# Fitting a nanobody to the plasmid stabilization protein ParE

The surface at issue is a mostly helical patch, bordered by a strand, on the plasmid stabilization system protein ParE from Acetobacteraceae. It mixes hydrophobic side chains with charged ones, and the binder that has to cover it is a 115-residue nanobody.

Target sequence: MRLVWAPTAIRHLREAGGFIAQDNPDAADALIARIAETADSLALFPTSGRAAADGRRILSVPRTPFRLVYQLEGGIILILAVWHGARAWPFDPR

Starting nanobody: QVQLVESGGALVQPGGSLRLSCAASGFTLSGYSMRWYRQAPGKEREWVAGMFGPLGITSYEDSVKGRFTISRDDARNTVYLQMNSLKPEDTAVYYCNVGPGGKYWGQGTQVTVSS

The two are predicted to dock like this:
Amino acid sequence: MRLVWAPTAIRHLREAGGFIAQDNPDAADALIARIAETADSLALFPTSGRAAADGRRILSVPRTPFRLVYQLEGGIILILAVWHGARAWPFDPR
Amino acid sequence: QVQLVESGGALVQPGGSLRLSCAASGFTLSGYSMRWYRQAPGKEREWVAGMFGPLGITSYEDSVKGRFTISRDDARNTVYLQMNSLKPEDTAVYYCNVGPGGKYWGQGTQVTVSS
């Protein structure tokens, strides 16, 4: 399947790295790499995330507080959001 | 069928430059992380450089920082490694690694740095 990042998810990824970069720029780059590598795995294992409301799926990013919110659509894996697990979100990923 | 073909490896003098290419077919590179590895004779394969995610964040092994640059051309579905100020210690077979979970590997291209 083909991996596609929605514009909102790209903004979330940039914000996640920026939050950490204030204290540790190398850690911010490592975080971005880990989130990207976790998303890459979905092309092999598209259903590895847990099912959630409205056809969304959620995959935890290992050793981070972040989650990927995504959908499967006609051969596409659409990454909708990069979500910090402690934040309230307008769309409940449950 | 997925194929990755590295090219550009050559015999070069110390201080020289080479550009390696990794052309992908059967698989679209954009959106995935991309990595270069190398393996010297009698040594284990080691990571050299990576380009991660849609932001294209790059990272390099310490010994190549400032000398090597990873890049991509999405229109040509190709990853590059520009290698400058080459040293004998850079002698190795260079492999590209891409795709989900690093699934796809090329067959390698030989770089030899010798006077």

Residues are numbered sequentially along each chain, not by an antibody scheme. All structures and binding effects here come from computational prediction, not laboratory measurement. Each variant is built on the best design so far, called the baseline, and compared with it.

## 1. F52L

Leucine replaces Phe52 in the binder's CDR2 loop. The starting design has no reliable placement on ParE, so the old residue's partners are unknown. Predicted affinity with F52L is compromised. The variant cannot be placed either, and the starting design remains the baseline.

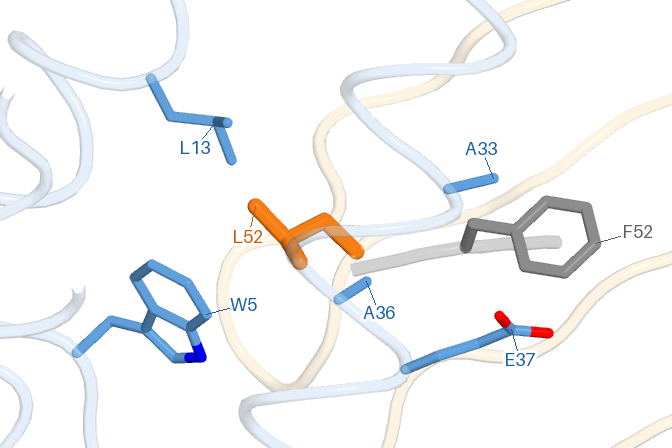
F52L, with the old side chain in gray, the new one in orange, and target residues Trp5, Leu13, Ala33, Ala36 and Glu37 in blue. Only one of the repeated predictions is pictured each time, with dashes for its possible hydrogen bonds; the text follows the consensus of the predictions, so the two can differ.

## 2. G101L

This mutation gives CDR3's Gly101, whose contacts are also unknown, a hydrophobic side chain. In terms of predicted binding, G101L leaves the nanobody about on par with the baseline. Its position stays uncertain, and the baseline is unchanged.

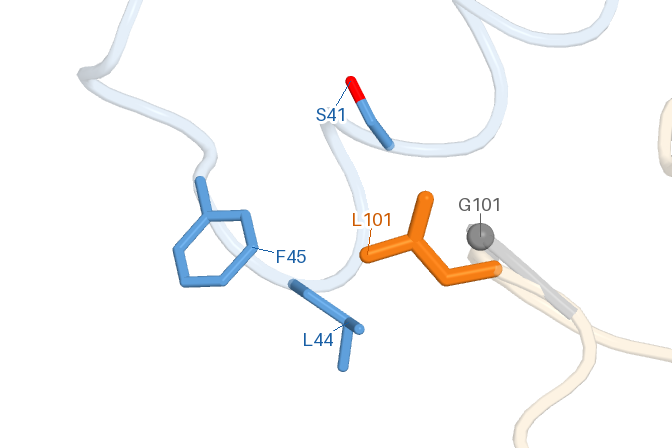
G101L with target residues Ser41, Leu44 and Phe45.

## 3. S33G

Ser33 in CDR1 loses its small hydroxyl-bearing side chain. With S33G, the modelled complex seems more loosely bound. A lost hydrogen bond or a floppier loop could be responsible, though no dependable contacts show which.

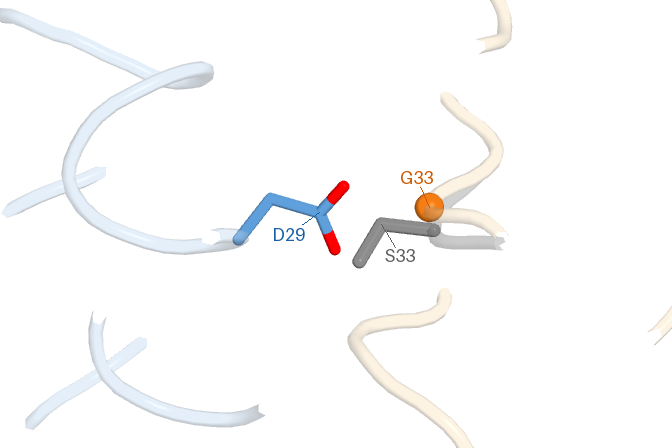
S33G with target residue Asp29.

## 4. F52G

Here the binder's Phe52 loses its whole side chain. Put simply, F52G is predicted to make the binder stick less tightly. As with leucine, merely shrinking this residue does not seem to help.

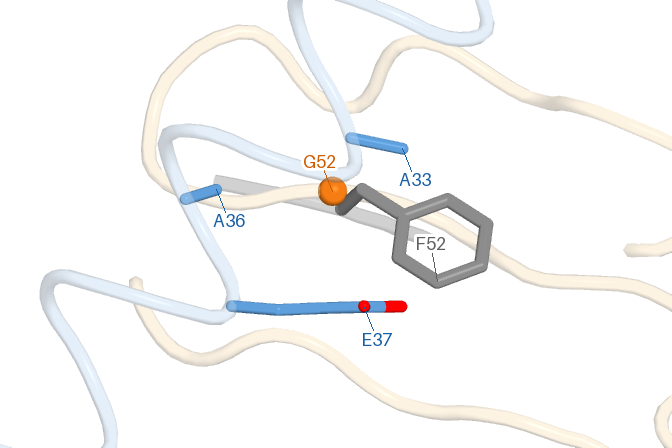
F52G with target residues Ala33, Ala36 and Glu37.

## 5. S33D

Aspartate puts a negative charge in place of the binder's neutral Ser33. Against the target, the S33D form is computed to perform worse than the baseline. Its placement is too doubtful to blame any particular charge repulsion.

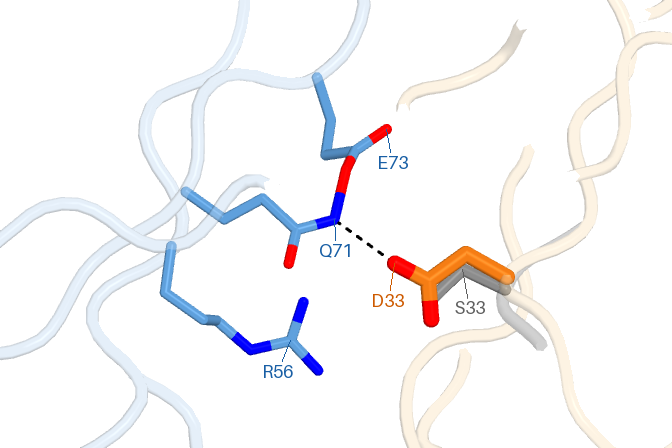
S33D with target residues Arg56, Gln71 and Glu73.

## 6. L55W

Leu55 in CDR2 becomes a much larger tryptophan. Expected affinity falls with L55W. The rigid double ring may be harder to accommodate, but there is no settled geometry to confirm that.

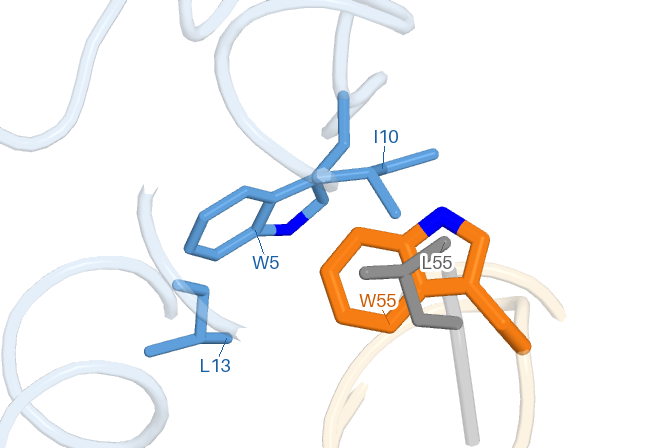
L55W with target residues Trp5, Ile10 and Leu13.

## 7. S33R

The binder's Ser33 now becomes a long, positively charged arginine. For binding ParE, the prediction makes S33R inferior to the baseline. Since both charges lose ground, the sign of the charge is probably not the main issue.

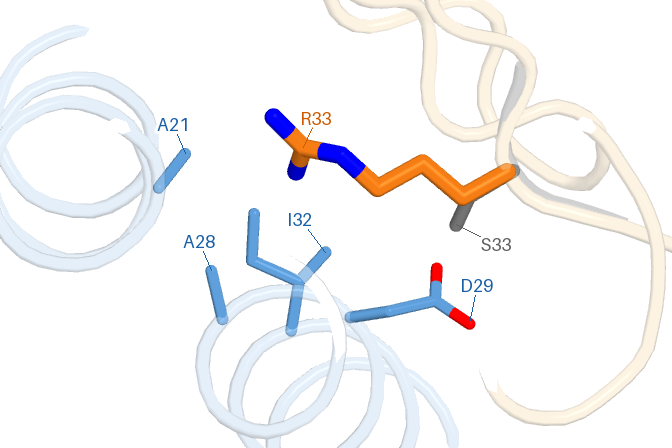
S33R with target residues Ala21, Ala28, Asp29 and Ile32.

## 8. P54L

Leucine replaces Pro54 in CDR2, removing a ring that restricts the backbone. With P54L, the computed complex looks more loosely bound. Proline may hold the loop in a useful shape, although the contacts remain unresolved.

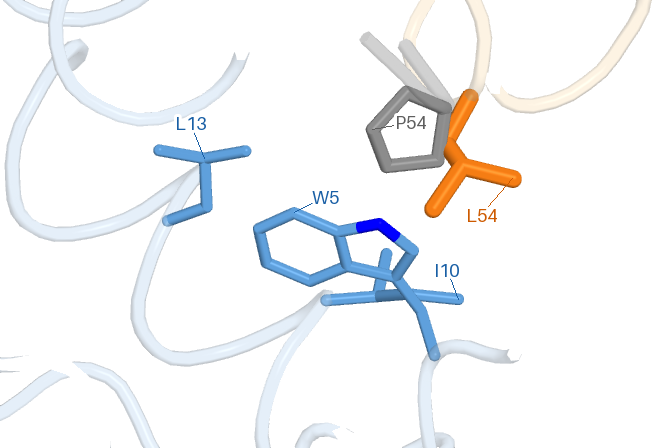
P54L with target residues Trp5, Ile10 and Leu13.

## 9. S33K

Lysine, flexible and positively charged, takes the place of the binder's Ser33. In short, S33K is expected to weaken the nanobody's hold on ParE. This echoes arginine and suggests that a long side chain is a poor substitute here.

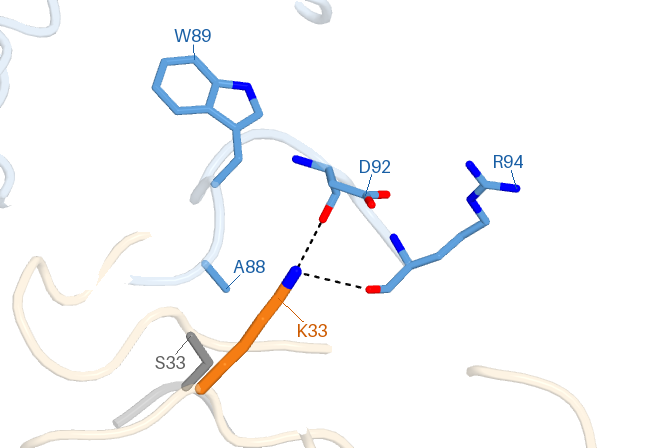
S33K with target residues Ala88, Trp89, Asp92 and Arg94.

## 10. S33H

Histidine swaps the hydroxyl of the binder's Ser33 for a polar ring. The S33H form performs worse than the baseline in the prediction. Smaller, charged and aromatic replacements all fall short, so serine's particular size and hydrogen bonding may both matter.

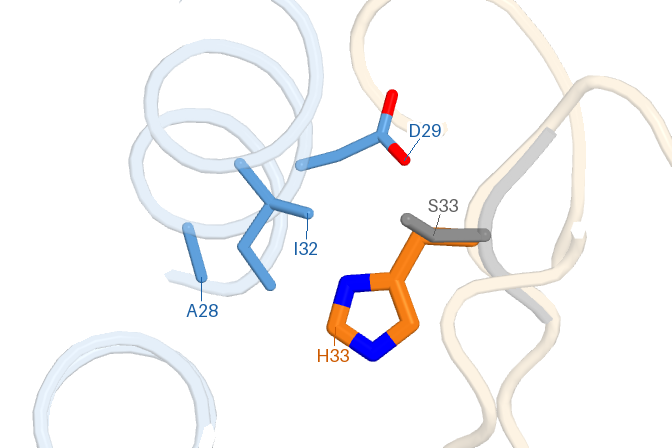
S33H with target residues Ala28, Asp29 and Ile32.

## 11. Y32F

Tyr32 in CDR1, with no established partners, keeps its ring but loses its hydroxyl. Predicted affinity with Y32F is improved, and this variant becomes the baseline.

The nanobody now has a credible placement, with its Phe32 resting against the target's Leu3, Asp40 and Ala43. A plausible reading is that the ring suits this partly hydrophobic spot, while a hydroxyl would crowd it or be costly to bury.

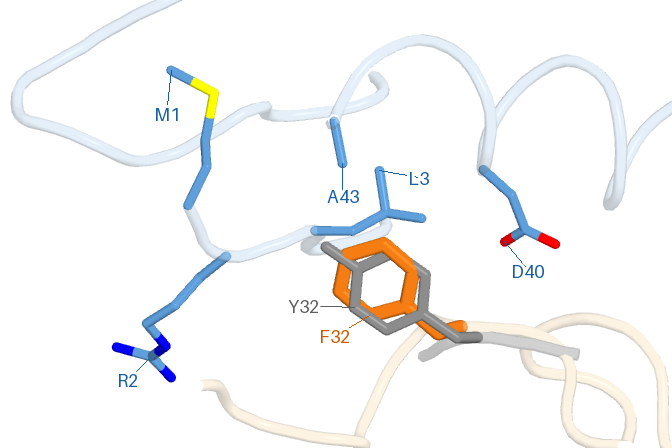
Y32F with target residues Met1, Arg2, Leu3, Asp40 and Ala43.

## 12. P54F

Phenylalanine replaces the binder's Pro54, which in the new baseline nestles against the target's Trp5, Ile10 and Leu13. In modelled binding, P54F makes the nanobody far inferior to the baseline. The complex loses its well-defined arrangement, perhaps because the larger ring does not fit or the loop needs proline's constraint.

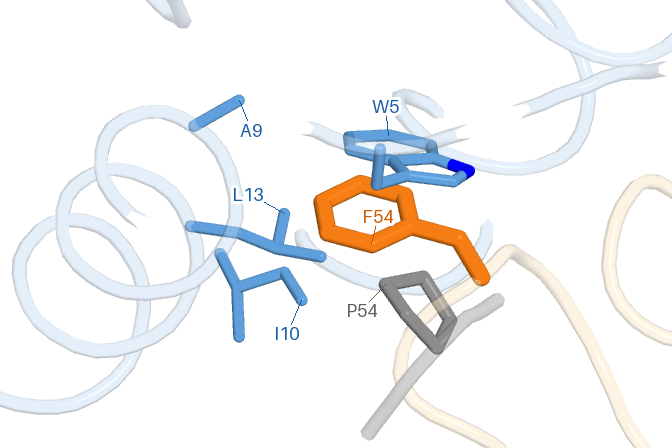
P54F, overlaid on the earlier pose, with target residues Trp5, Ala9, Ile10 and Leu13.

## 13. P54V

Valine is much closer in size to the binder's Pro54, which faces that same hydrophobic cluster. With P54V, the predicted complex seems far more loosely bound, and again no trustworthy placement emerges. Leucine, phenylalanine and valine all do worse, which points to proline's ring geometry more than to hydrophobicity or size alone.

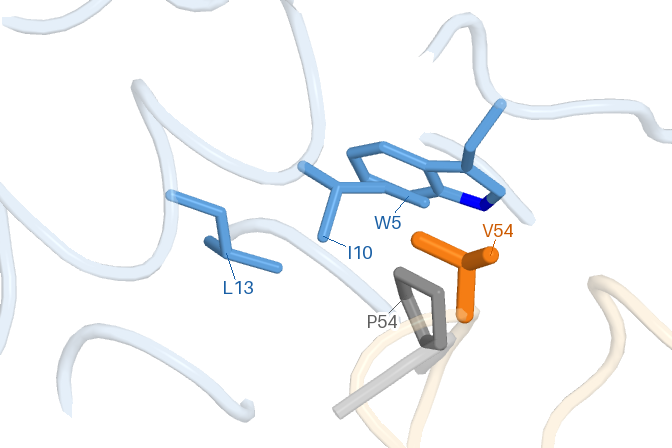
P54V, overlaid on the earlier pose, with target residues Trp5, Ile10 and Leu13.

## 14. F52P

Proline replaces the binder's Phe52, which lies against the target's Ala33 and Glu37. Put simply, F52P is predicted to make this binder stick far more tightly. The baseline is now Y32F/F52P.

Pro52 contacts the target's Ile32 and Ala33, while the binder's Ile57 lets go of target Asp29 and Ile32. The contacts alone do not explain so large a gain. Leucine and glycine both hurt here, albeit before Y32F, so the benefit may come from proline shaping CDR2 rather than from removing bulk.

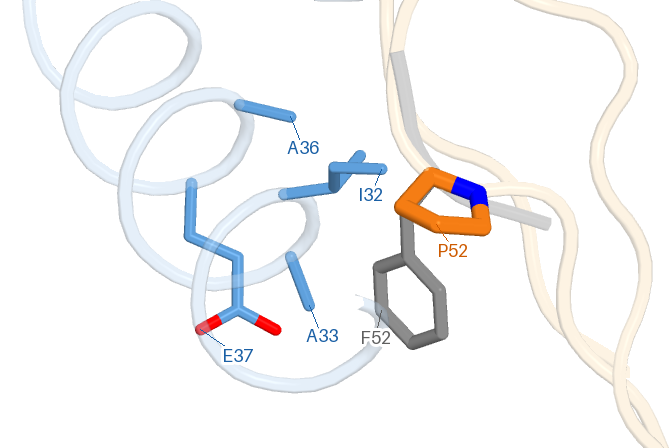
F52P with target residues Ile32, Ala33, Ala36 and Glu37.

## 15. K103L

Lys103 in CDR3, which leans on the target's Leu44, becomes leucine. Against ParE, the K103L form is predicted to perform worse than the baseline. The new side chain still meets target Leu44, so the contacts leave the drop unexplained. Lysine's long carbon chain can itself serve as a hydrophobic partner.

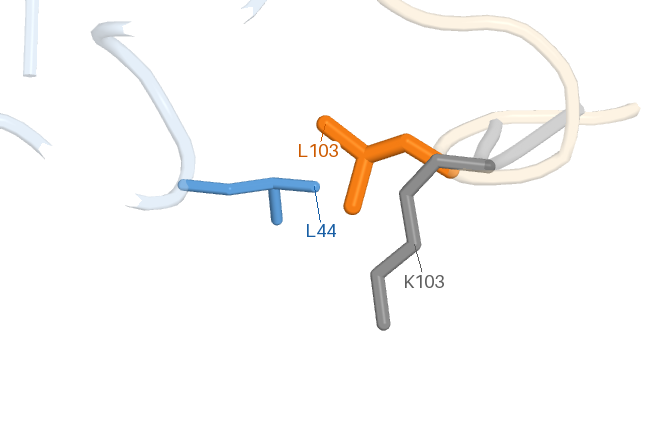
K103L with target residue Leu44.

## 16. P100N

Asparagine replaces CDR3's Pro100, which sits against the target's Asp40, Ser41, Ala43 and Leu44. Computed affinity with P100N is severely compromised. The binder can no longer be positioned with any assurance. A flexible, polar residue probably sacrifices both the loop's shape and its close fit to the helix.

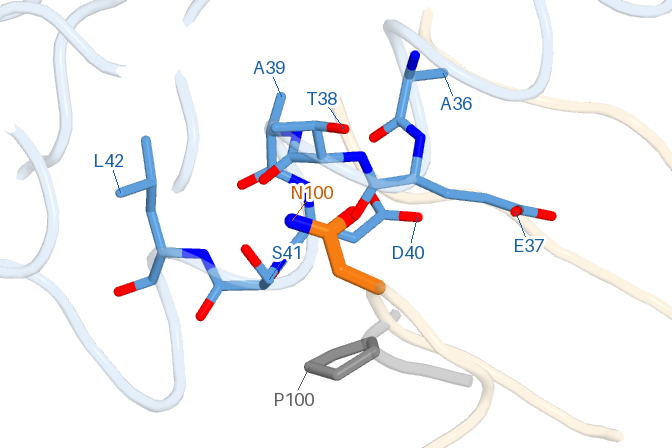
P100N, overlaid on the earlier pose, with target residues Ala36 through Leu42.

## 17. L55R

The binder's Leu55, in contact with the target's Leu13, Arg14 and Ile32, becomes arginine. In terms of predicted binding, L55R leaves the design far inferior to the baseline.

Arg55 only grazes target Arg14, and the binder's Ile57 picks up contacts with target Leu13 and Arg14. Farther away, binder Arg35 loses its salt bridge to target Asp40, and binder Lys103 parts from target Leu44. A positive charge likely fits poorly on a hydrophobic patch beside another arginine, disturbing the wider interface.

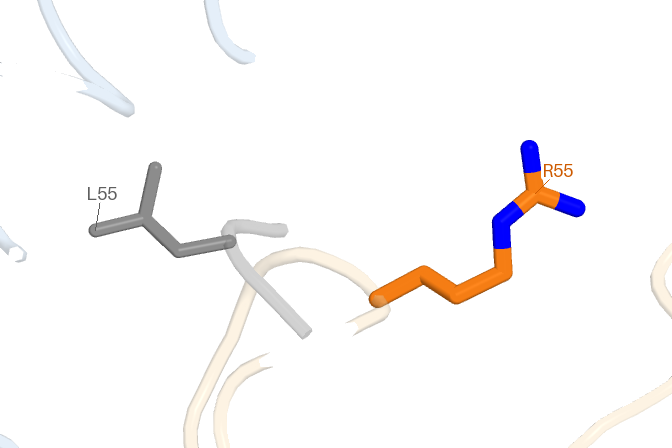
L55R, with no target residue close enough to be drawn.

## 18. G101L

Leucine again replaces the binder's Gly101, which has no consistent target contact in the Y32F/F52P baseline. With G101L, the modelled complex seems more tightly bound, and the mutation is kept.

Leu101 only brushes the target's Glu37, which hardly accounts for the gain. Replacing glycine may steady CDR3 in a way that pays off only once the rest of the interface is seated. That would fit its roughly neutral effect on the starting design.

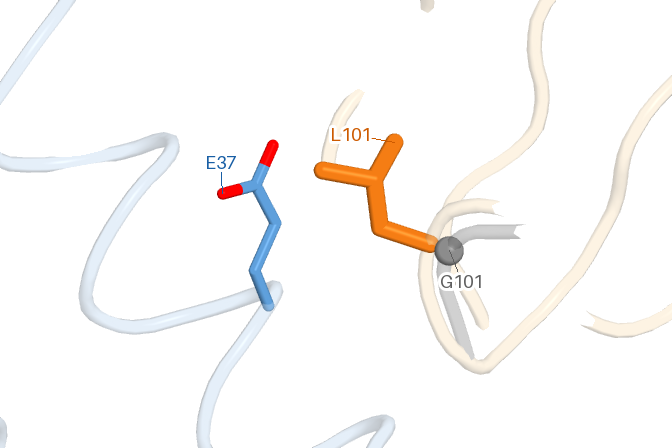
G101L with target residue Glu37.

## What ParE wants from a binder

The best design is Y32F/F52P/G101L, which has a well-defined modelled interface and is predicted to bind far better than the start.

Final nanobody: QVQLVESGGALVQPGGSLRLSCAASGFTLSGFSMRWYRQAPGKEREWVAGMPGPLGITSYEDSVKGRFTISRDDARNTVYLQMNSLKPEDTAVYYCNVGPLGKYWGQGTQVTVSS

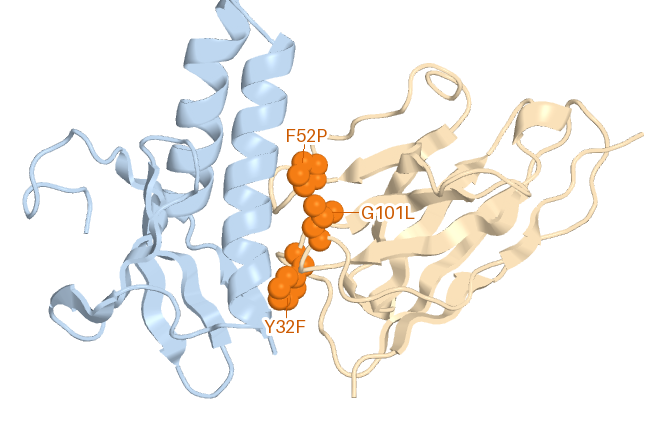
The whole final complex, with the target in pale blue, the binder in pale orange and the Y32F/F52P/G101L side chains as orange spheres.

The predictions favor a polar anchor surrounded by close hydrophobic packing. The anchor is the target's Asp40, which forms a salt bridge with the binder's Arg35 and hydrogen bonds with the backbone and side chain of the binder's Ser33. That may explain why every replacement tried for this serine does worse. Next door, binder position 32 favors phenylalanine over tyrosine against target Arg2, Leu3, Asp40 and Ala43. Along the strand, binder Thr28 touches target Arg2, and binder Gly31 makes a backbone hydrogen bond to target Trp5.

In CDR2, the predictions favor prolines at 52, against target Ala33, and at 54, against target Trp5, Ile10 and Leu13, followed by a leucine that reaches target Leu13, Arg14 and Ile32. In CDR3, they favor Pro100 and Lys103 against target Leu44, with leucine at binder position 101 once Y32F and F52P are present.

The changes to avoid in the binder, by these predictions, are replacing Ser33, Pro54 or Pro100, putting leucine or glycine at 52, putting arginine or tryptophan at 55, and trading Lys103 for leucine. On this surface, loop shape appears to count for more than added hydrophobic bulk.